The target was a YopX protein domain-containing protein, or possibly a single domain of it.

Target sequence: MTRSIKFRVWDKVHKEYIDDDDFVIDSHGDIGIIAGYEYDFGMDEDQKNLVVEQFTGLTDKNYKDIYENDILKIRYTDRDSEIHTSVGKVVFFSGSFHVTWQEKYDTDPLSARGISFSKFITWHVETEVIGNIHEQQIGLDL

Starting nanobody, numbered sequentially along the chain: DVQLQASGGGSVQAGGSLRLSCVASQNVTSFRILGWYRQVPGSQRERVALIFLGSPSYAGSVEGRFTISRDNAKNSIYLQMNNLKPEDSAVYYCRALRRGDYWGQGTQVTVSS

In silico complex, binder last:
């Protein structure tokens, strides 16, 4: 099984994702902008205006790819077989992807406020991508 | 099929100023990279100043002395070069990048001691 490695790039100046065909990523994560058969990485300062986001390897219930910084609506089952819903952000830390949320979006005030993607099967997690941190329409404090 | 016409070069004493202009045959607002590069014979062409995805950036050797700008109504980009030094002498090329890579013909800048 070959894992899928792909990225998306947010342009903070134009406030849009760069089309997948319009950039390259080098081995250090720097972005080159493609024009025809050439590309240009710009200056070191130019890289600070770009946010590189990694595909997590999973899709949501609608088969939409889940990326770093996506906002997910989640539904999961706790240890007592109670069903919970939350809204969280996809983050990467400690070597894995997680969906994390703030206390005010959780029905369990003692929760860990996040679920590792490695636990999705065990916790029967269902996900739906409802936006991302750059384009969110509902003003979530994540 | 974008044509770029560079102008404004010339000879100037150290400490002087020049303003380079580059007129495009099309609207410049949609280009992802607009900029100025320079080349001394026998050397590689180097970046001088860019409007990179809408934001200006500069090589360390010119920062604080050069300013890149654009005028969308005139389909033009400019390089204001102040406090010129002999090491700034080169052929200066404008460039515009969208789905294609377009270069101007170059304009010579010569700074004497």
């Amino acid at each position: 099984m070959t894992r899928s490695i792909k990225f998306r790039v947010w342009d903070k100046v134009h406030k849009e994702y760069i089309d997948d065909d319009d950039f390259v990523i080098d081995s250090h994560g720097d972005i080159g902008i493609i024009a025809g058969y050439e590309y240009d990485f710009g200056m070191d300062e130019d890289q600070k205006n770009l946010v590189v986001e990694q595909f997590t390897g999973l899709t949501d219930k609608n088969y939409k790819d889940i990326y770093e910084n996506d906002i997910l609506k989640i539904r999961y089952t706790d240890r007592d077989s109670e069903i919970h819903t939350s809204v969280g952000k996809v983050v990467f830390f400690s070597g894995s992807f997680h969906v994390t949320w703030q206390e005010k979006y959780d029905t369990d005030p003692l929760s860990a406020r996040g679920i590792s993607f490695s636990k999705f099967i065990t916790w029967h997690v269902e996900t739906e991508v409802i936006g991302n941190i750059h384009e969110q329409q509902i003003g979530l404090d994540l | 099929d974008v044509q770029l016409q560079a102008s404004g070069g010339g000879s100037v004493q150290a400490g002087g100023s020049l303003r380079l202009s580059c007129v495009a045959s099309q609207n410049v607002t949609s280009f992802r990279i607009l900029g100025w590069y320079r080349q001394v014979p026998g050397s590689q062409r180097e970046r001088v100043a860019l409007i990179f995805l809408g934001s200006p950036s500069y090589a360390g050797s010119v920062e604080g002395r050069f300013t890149i700008s654009r005028d969308n109504a005139k389909n033009s980009i400019y390089l204001q070069m102040n406090n010129l030094k002999p090491e700034d002498s080169a052929v200066y090329y404008c460039r515009a990048l969208r789905r294609g890579d377009y270069w101007g013909q170059g304009t010579q800048v010569t700074v004497s001691s």

All structures were computed rather than measured, as was every judgment of whether a substitution strengthened or weakened binding.

The first variant changed glycine 100 to isoleucine and aspartate 101 to leucine in the binder's CDR3. Predicted binding was diminished relative to the starting design, which remained the reference. Neither molecule could be placed reliably on the target, so the effect of these greasier side chains could not be traced to contacts.

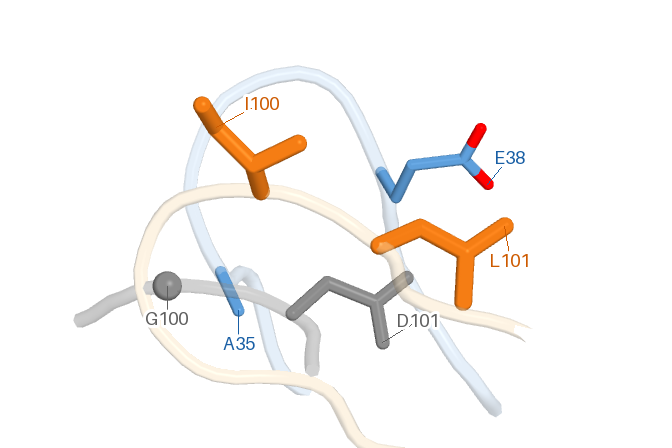
Glycine 100 to isoleucine and aspartate 101 to leucine near target Ala35 and Glu38, with old side chains gray, new ones orange and target residues blue. Here and below, any dashes link polar atoms that lie close in one sampled model; a bond that most other predictions lack is treated as absent in the text.

Carrying leucine 53 to tryptophan in CDR2, the binder was predicted to bind worse than the reference. The large aromatic ring brought no dependable binding orientation, leaving the cause unknown.

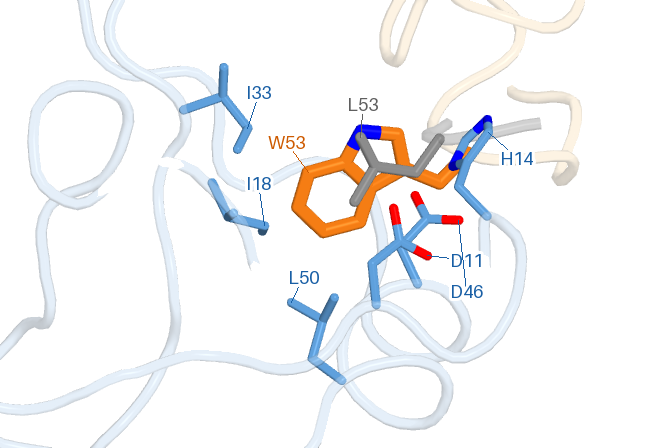
Leucine 53 to tryptophan, with target His14, Ile33 and Leu50.

Modelled binding after phenylalanine 52 to glycine in CDR2 and glycine 100 to aspartate in CDR3 deteriorated. One loop lost a ring and the other gained a negative charge, but the complex was too uncertain to interpret.

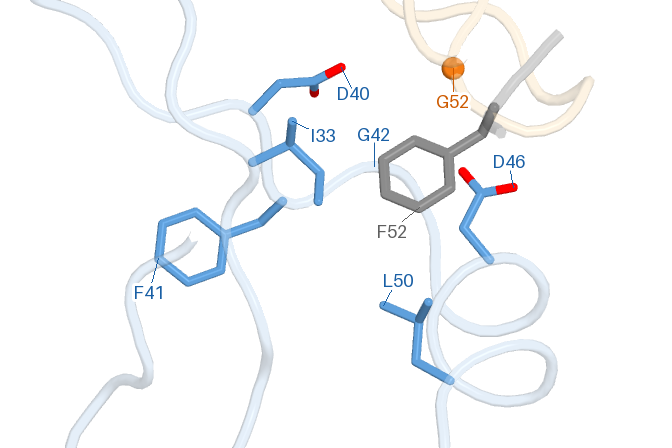
Phenylalanine 52 to glycine, with target Ile33, Asp40 and Phe41.

Two changes were made to CDR3: arginine 95 to asparagine and arginine 99 to tyrosine. The predicted outcome was a decline. Removing two positive charges might have been unhelpful against an acidic target, although no reliable structure supported this inference.

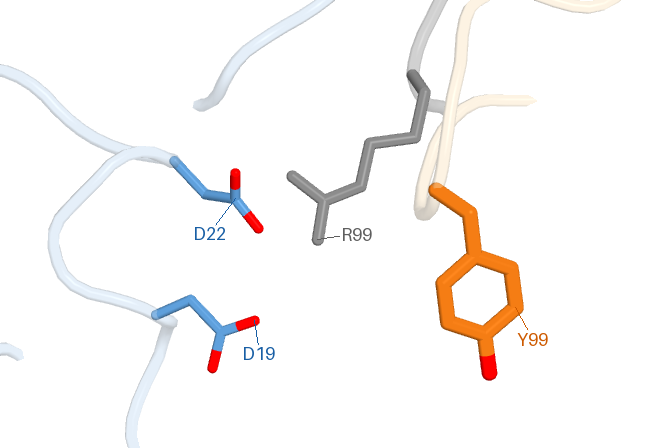
Arginine 99 to tyrosine, with target Asp19 and Asp22.

Next, phenylalanine 52 to lysine and serine 55 to phenylalanine were examined together in CDR2. Computed binding was weakened by the pair. The loop gained a charge and had its aromatic ring relocated, while its placement stayed unresolved.

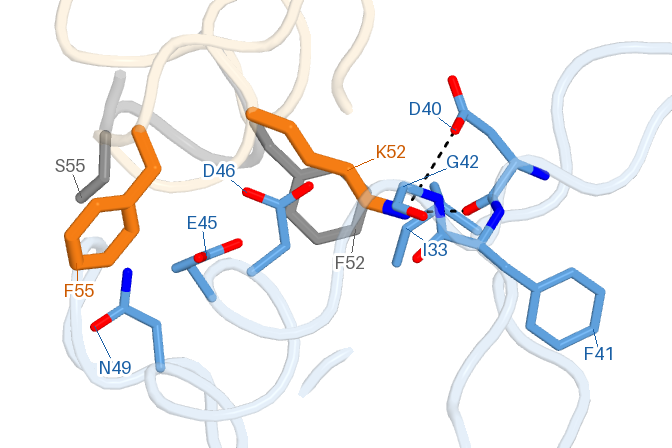
Phenylalanine 52 to lysine and serine 55 to phenylalanine, with target Asp40, Glu45 and Asp46.

With isoleucine 33 to arginine in CDR1 and serine 55 to tyrosine in CDR2, the binder was expected to bind less well than the reference. Both side chains grew, but there were no trustworthy contacts to explain the result.

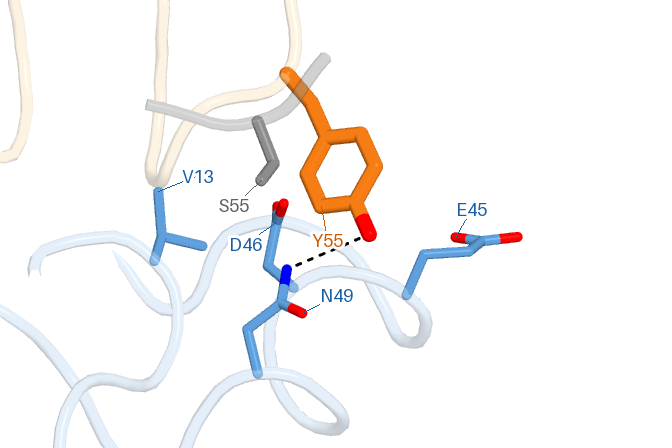
Serine 55 to tyrosine, with target Glu45, Asp46 and Asn49.

Predicted binding after leucine 53 to glycine and tyrosine 58 to histidine, both in CDR2, worsened. The loop gave up hydrophobic surface and still found no definite site.

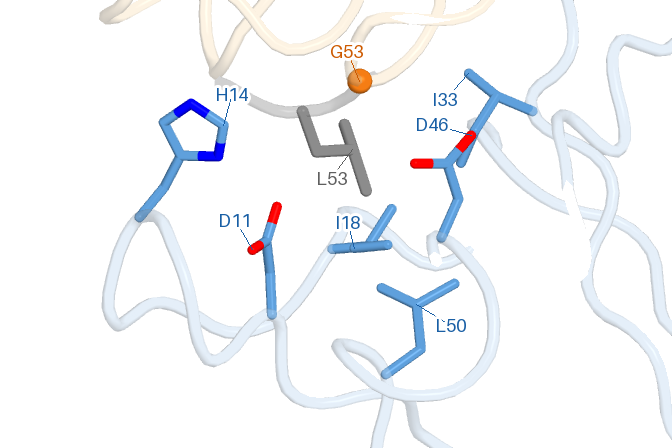
Leucine 53 to glycine, with target His14, Ile33 and Leu50.

Another pair of changes was made: isoleucine 33 to aspartate in CDR1 and leucine 97 to threonine in CDR3. The computed outcome was a decline. Both replaced hydrophobic residues with polar ones, but their roles could not be read from the uncertain model.

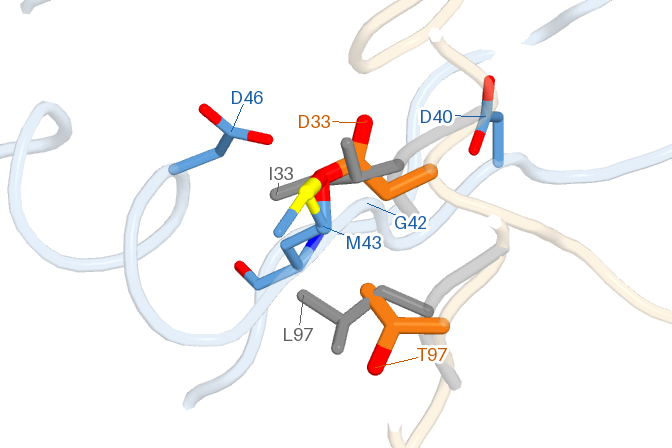
Isoleucine 33 to aspartate and leucine 97 to threonine near target Asp40, Met43 and Asp46, with the old binder laid onto the new pose.

Leucine 53 to arginine was then examined in CDR2. Predicted binding was reduced by it. Despite the target's many carboxylates, a positive charge here did not settle the binder on the surface.

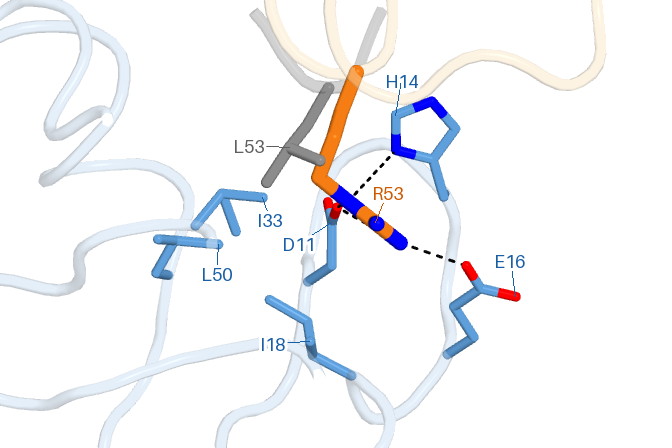
Leucine 53 to arginine, with target Asp11, His14 and Glu16.

Carrying leucine 53 to serine in CDR2 and glycine 100 to isoleucine in CDR3, the binder was modelled as binding worse than the reference. Its orientation again remained doubtful, and the starting design was retained.

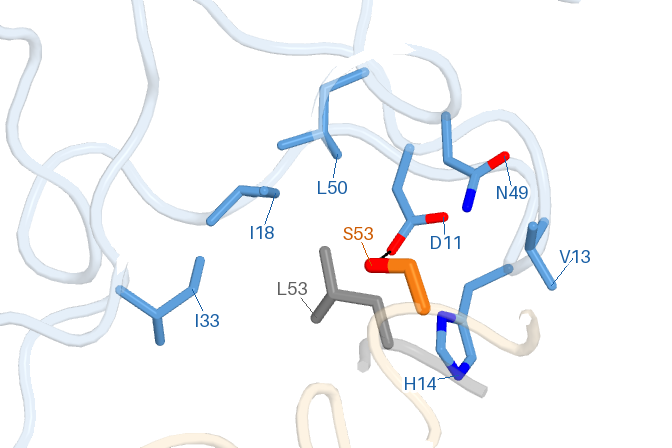
Leucine 53 to serine, with target Val13, His14 and Leu50.

Predicted binding after threonine 29 to serine in CDR1 and glycine 54 to isoleucine in CDR2 improved greatly, and this variant became the reference. The binder now adopted a well-defined position. Its Ser29 formed a backbone hydrogen bond to target His14, while its Ile54 lay against target Val13 and Glu45 and made a backbone hydrogen bond to Asp46. Isoleucine supplies nonpolar surface and restricts the backbone, whereas glycine does neither, so it plausibly helped seat CDR2. The two substitutions were not tested separately, however, and shared the credit.

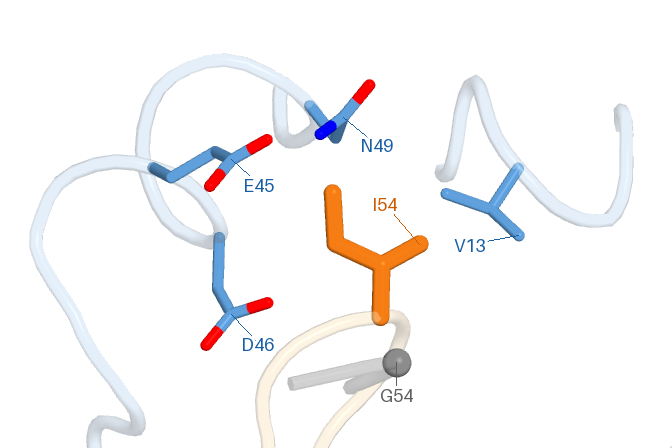
Glycine 54 to isoleucine near target Val13, Glu45 and Asp46, with the old binder laid onto the new pose.

A single change was made to CDR3: leucine 97 to valine. The predicted outcome was an improvement, and the substitution was carried forward. Valine rested on target Ala35, in a strand, just as leucine had, and binder Asp101 gained contact with the adjacent target Gly36. The shorter side chain may have let CDR3 approach more closely while preserving the hydrophobic contact.

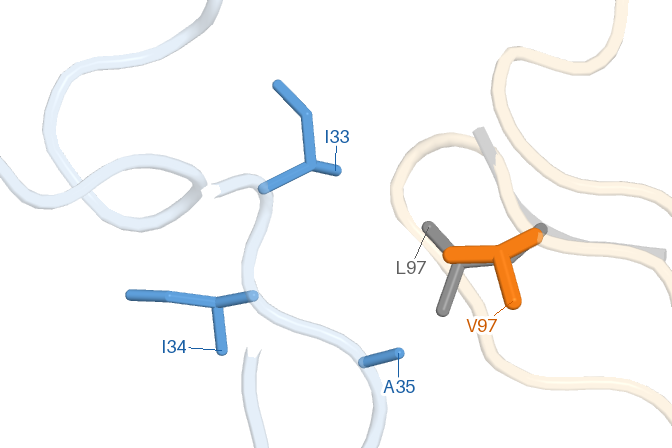
Leucine 97 to valine, with target Ile33, Ile34 and Ala35.

Serine 55 to lysine in CDR2 was examined alongside arginine 99 to phenylalanine in CDR3. Computed binding was diminished by them, and the reference stood. Binder Ser55 had touched target Met43 and hydrogen-bonded to Asp46, whereas lysine formed a salt bridge with Glu45 instead. Binder Arg99 had formed a salt bridge with target Asp19, which phenylalanine merely lay against. Binder Leu53 also lost contact with target Asp46, and Ile54 lost its backbone hydrogen bond to it, although binder Ile33 and Asp101 reached target Asp40 and Ala35, respectively. The new salt bridge may have been a poor trade for the bonds to Asp46, but neither substitution could be blamed alone.

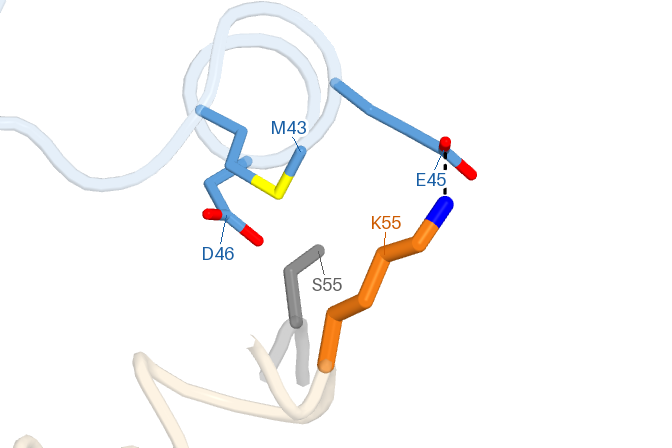
Serine 55 to lysine, with target Met43, Glu45 and Asp46.

Bearing leucine 53 to asparagine in CDR2, the binder was predicted to bind far worse than the reference. Leucine had nestled against Asp46 and Leu50 of the target, whereas asparagine touched Val13. The neighboring binder residues were disturbed too: Ile54 lost target Val13 and its bond to Asp46, and Ser55 lost Met43. New contacts from binder Arg32 and Phe52 to target Ile33 and Leu50, respectively, apparently did not compensate. A polar amide probably suited this hydrophobic patch poorly. Together with the earlier tryptophan and arginine variants, this suggested a preference for a medium-sized aliphatic residue.

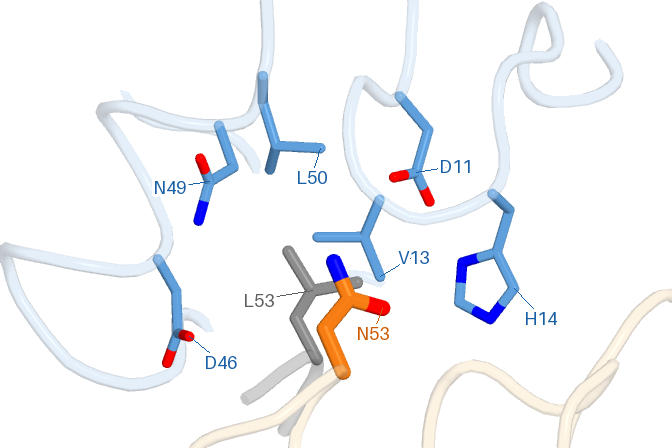
Leucine 53 to asparagine, with target Val13, Asp46 and Leu50.

Modelled binding after phenylalanine 52 to tyrosine in CDR2 deteriorated. Both rings lay against target Ile33, Asp40, Phe41, Gly42 and Asp46. Tyrosine added hydrogen bonds to the target backbone at Ile31 and Asp40, and binder Arg32 and Leu53 gained contact with target Ile33. These gains did not explain the decline. One possibility was that stripping water from the hydroxyl and fitting it into the site cost more than its bonds returned.

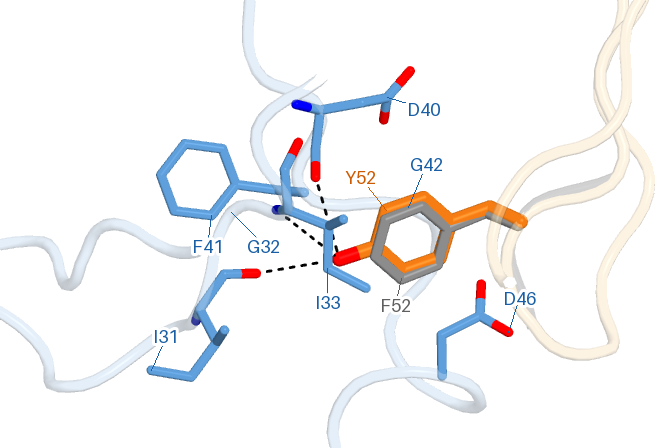
Phenylalanine 52 to tyrosine, with target Ile31, Ile33, Asp40 and Phe41.

Two changes were made to CDR2: phenylalanine 52 to methionine and serine 57 to proline. The predicted outcome was a steep decline. Methionine reached the same five target residues as phenylalanine, and proline, like serine, only grazed target Met43. Binder Ile54 lost target Val13, while binder Arg32 gained target Ile33. So small a change in contacts did not account for the size of the loss. A flexible chain may have filled the site less well than a flat ring, or proline may have strained the loop.

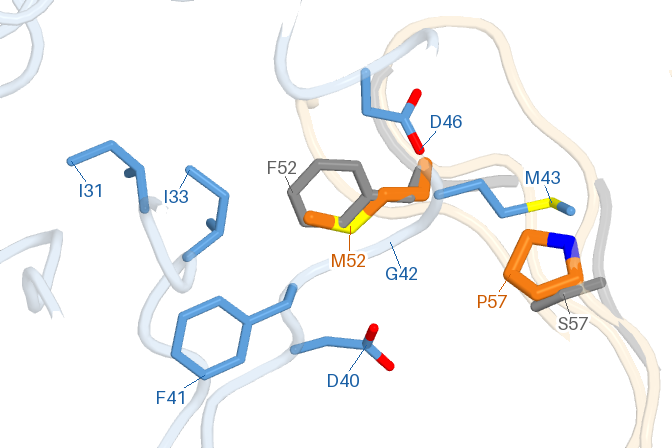
Phenylalanine 52 to methionine and serine 57 to proline, with target Ile33, Phe41 and Met43.

Serine 55 to asparagine in CDR2 and arginine 99 to glycine in CDR3 were examined together. Predicted binding was enhanced by the pair, which was kept in the new reference. Binder Asn55 lay against target Asp46 and retained a hydrogen bond to it, though the serine's backbone bond and Met43 contact disappeared. Binder Gly99 gave up the salt bridge to target Asp19 and only brushed Asp22. Binder Ile33 gained target Asp40, Leu53 moved from target Asp46 to Val13, and Ile54 lost its bond to Asp46.

Several of these shifts, including loss of the Asp19 salt bridge, had also occurred in the variant with Lys55 and Phe99, so they could not explain the opposite outcomes. A compact hydrogen-bond donor facing target Asp46 may have mattered, as may reduced bulk in CDR3, but the effects were not separated.

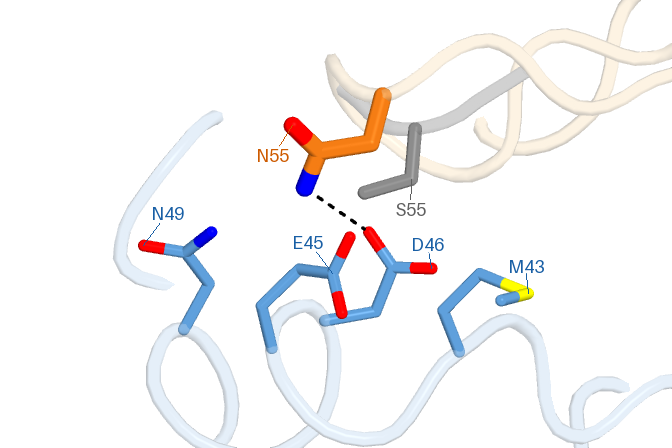
Serine 55 to asparagine, with target Met43, Glu45 and Asp46.

Carrying phenylalanine 52 to serine in CDR2, the binder was expected to bind much worse than the reference. The ring's broad contact with the target shrank to a hydrogen bond with Asp40. Binder Leu53 slipped from target Val13 back to Asp46, and binder Arg95 gained a salt bridge with target Glu38. The new polar interactions seemingly could not replace the surface the ring had buried.

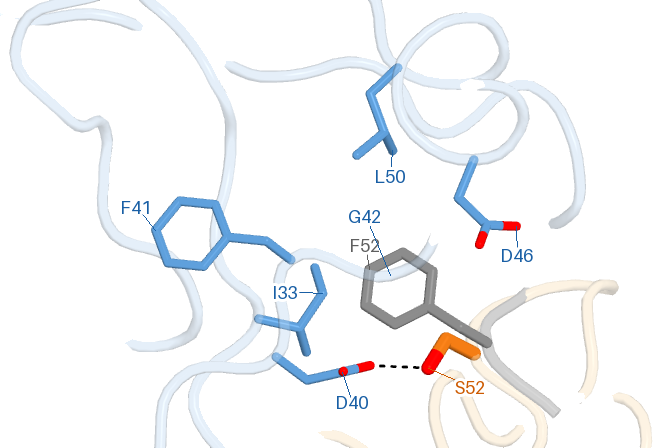
Phenylalanine 52 to serine, with target Ile33, Asp40, Phe41 and Gly42.

The best design therefore combined threonine 29 to serine, glycine 54 to isoleucine, serine 55 to asparagine, leucine 97 to valine and arginine 99 to glycine. It was predicted to bind far better than the starting nanobody, through a confidently modelled interface.

Final sequence: DVQLQASGGGSVQAGGSLRLSCVASQNVSSFRILGWYRQVPGSQRERVALIFLINPSYAGSVEGRFTISRDNAKNSIYLQMNNLKPEDSAVYYCRAVRGGDYWGQGTQVTVSS

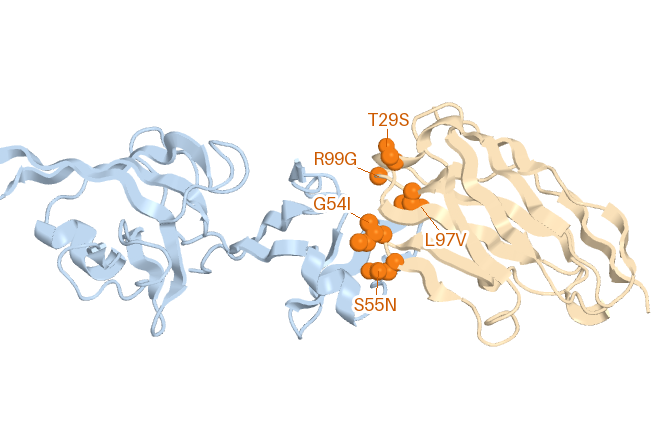
The whole final complex, with the target pale blue, the binder pale orange and side chains that differ from the start as orange spheres.

Overall, the predictions favored a hydrophobic CDR2 bordered by polar contacts. Binder position 52 was best served by phenylalanine, lying against target Ile33, the Asp40 to Gly42 stretch and Asp46. Beside it, the models favored aliphatic residues, with Leu53 on target Val13 and Leu50 and Ile54 on Val13, followed by a compact hydrogen-bonding residue at 55 facing Asp46. In CDR3, valine was preferred to leucine at position 97 against target Ala35, and position 99 did not need a positive charge.

The remaining contacts appeared in the final model but were not tested individually. The binder's Ser29 and Phe31 made backbone hydrogen bonds to target His14, and its Ile33 lay on target Ile33 and Asp40. Binder Arg32 formed salt bridges with target Asp11 and Glu16, and Arg98 with Glu16. Binder Arg95 and Asp101 hydrogen-bonded to the target backbone at Ala35 and Gly36, respectively.

The predictions disfavored shrinking or hydroxylating binder Phe52 and placing polar, charged or oversized residues at 53. Long or aromatic residues at 55 also fared poorly, though only in paired substitutions. An added hydrogen bond or salt bridge did not ensure better predicted binding, least of all when it came at the expense of hydrophobic packing in CDR2.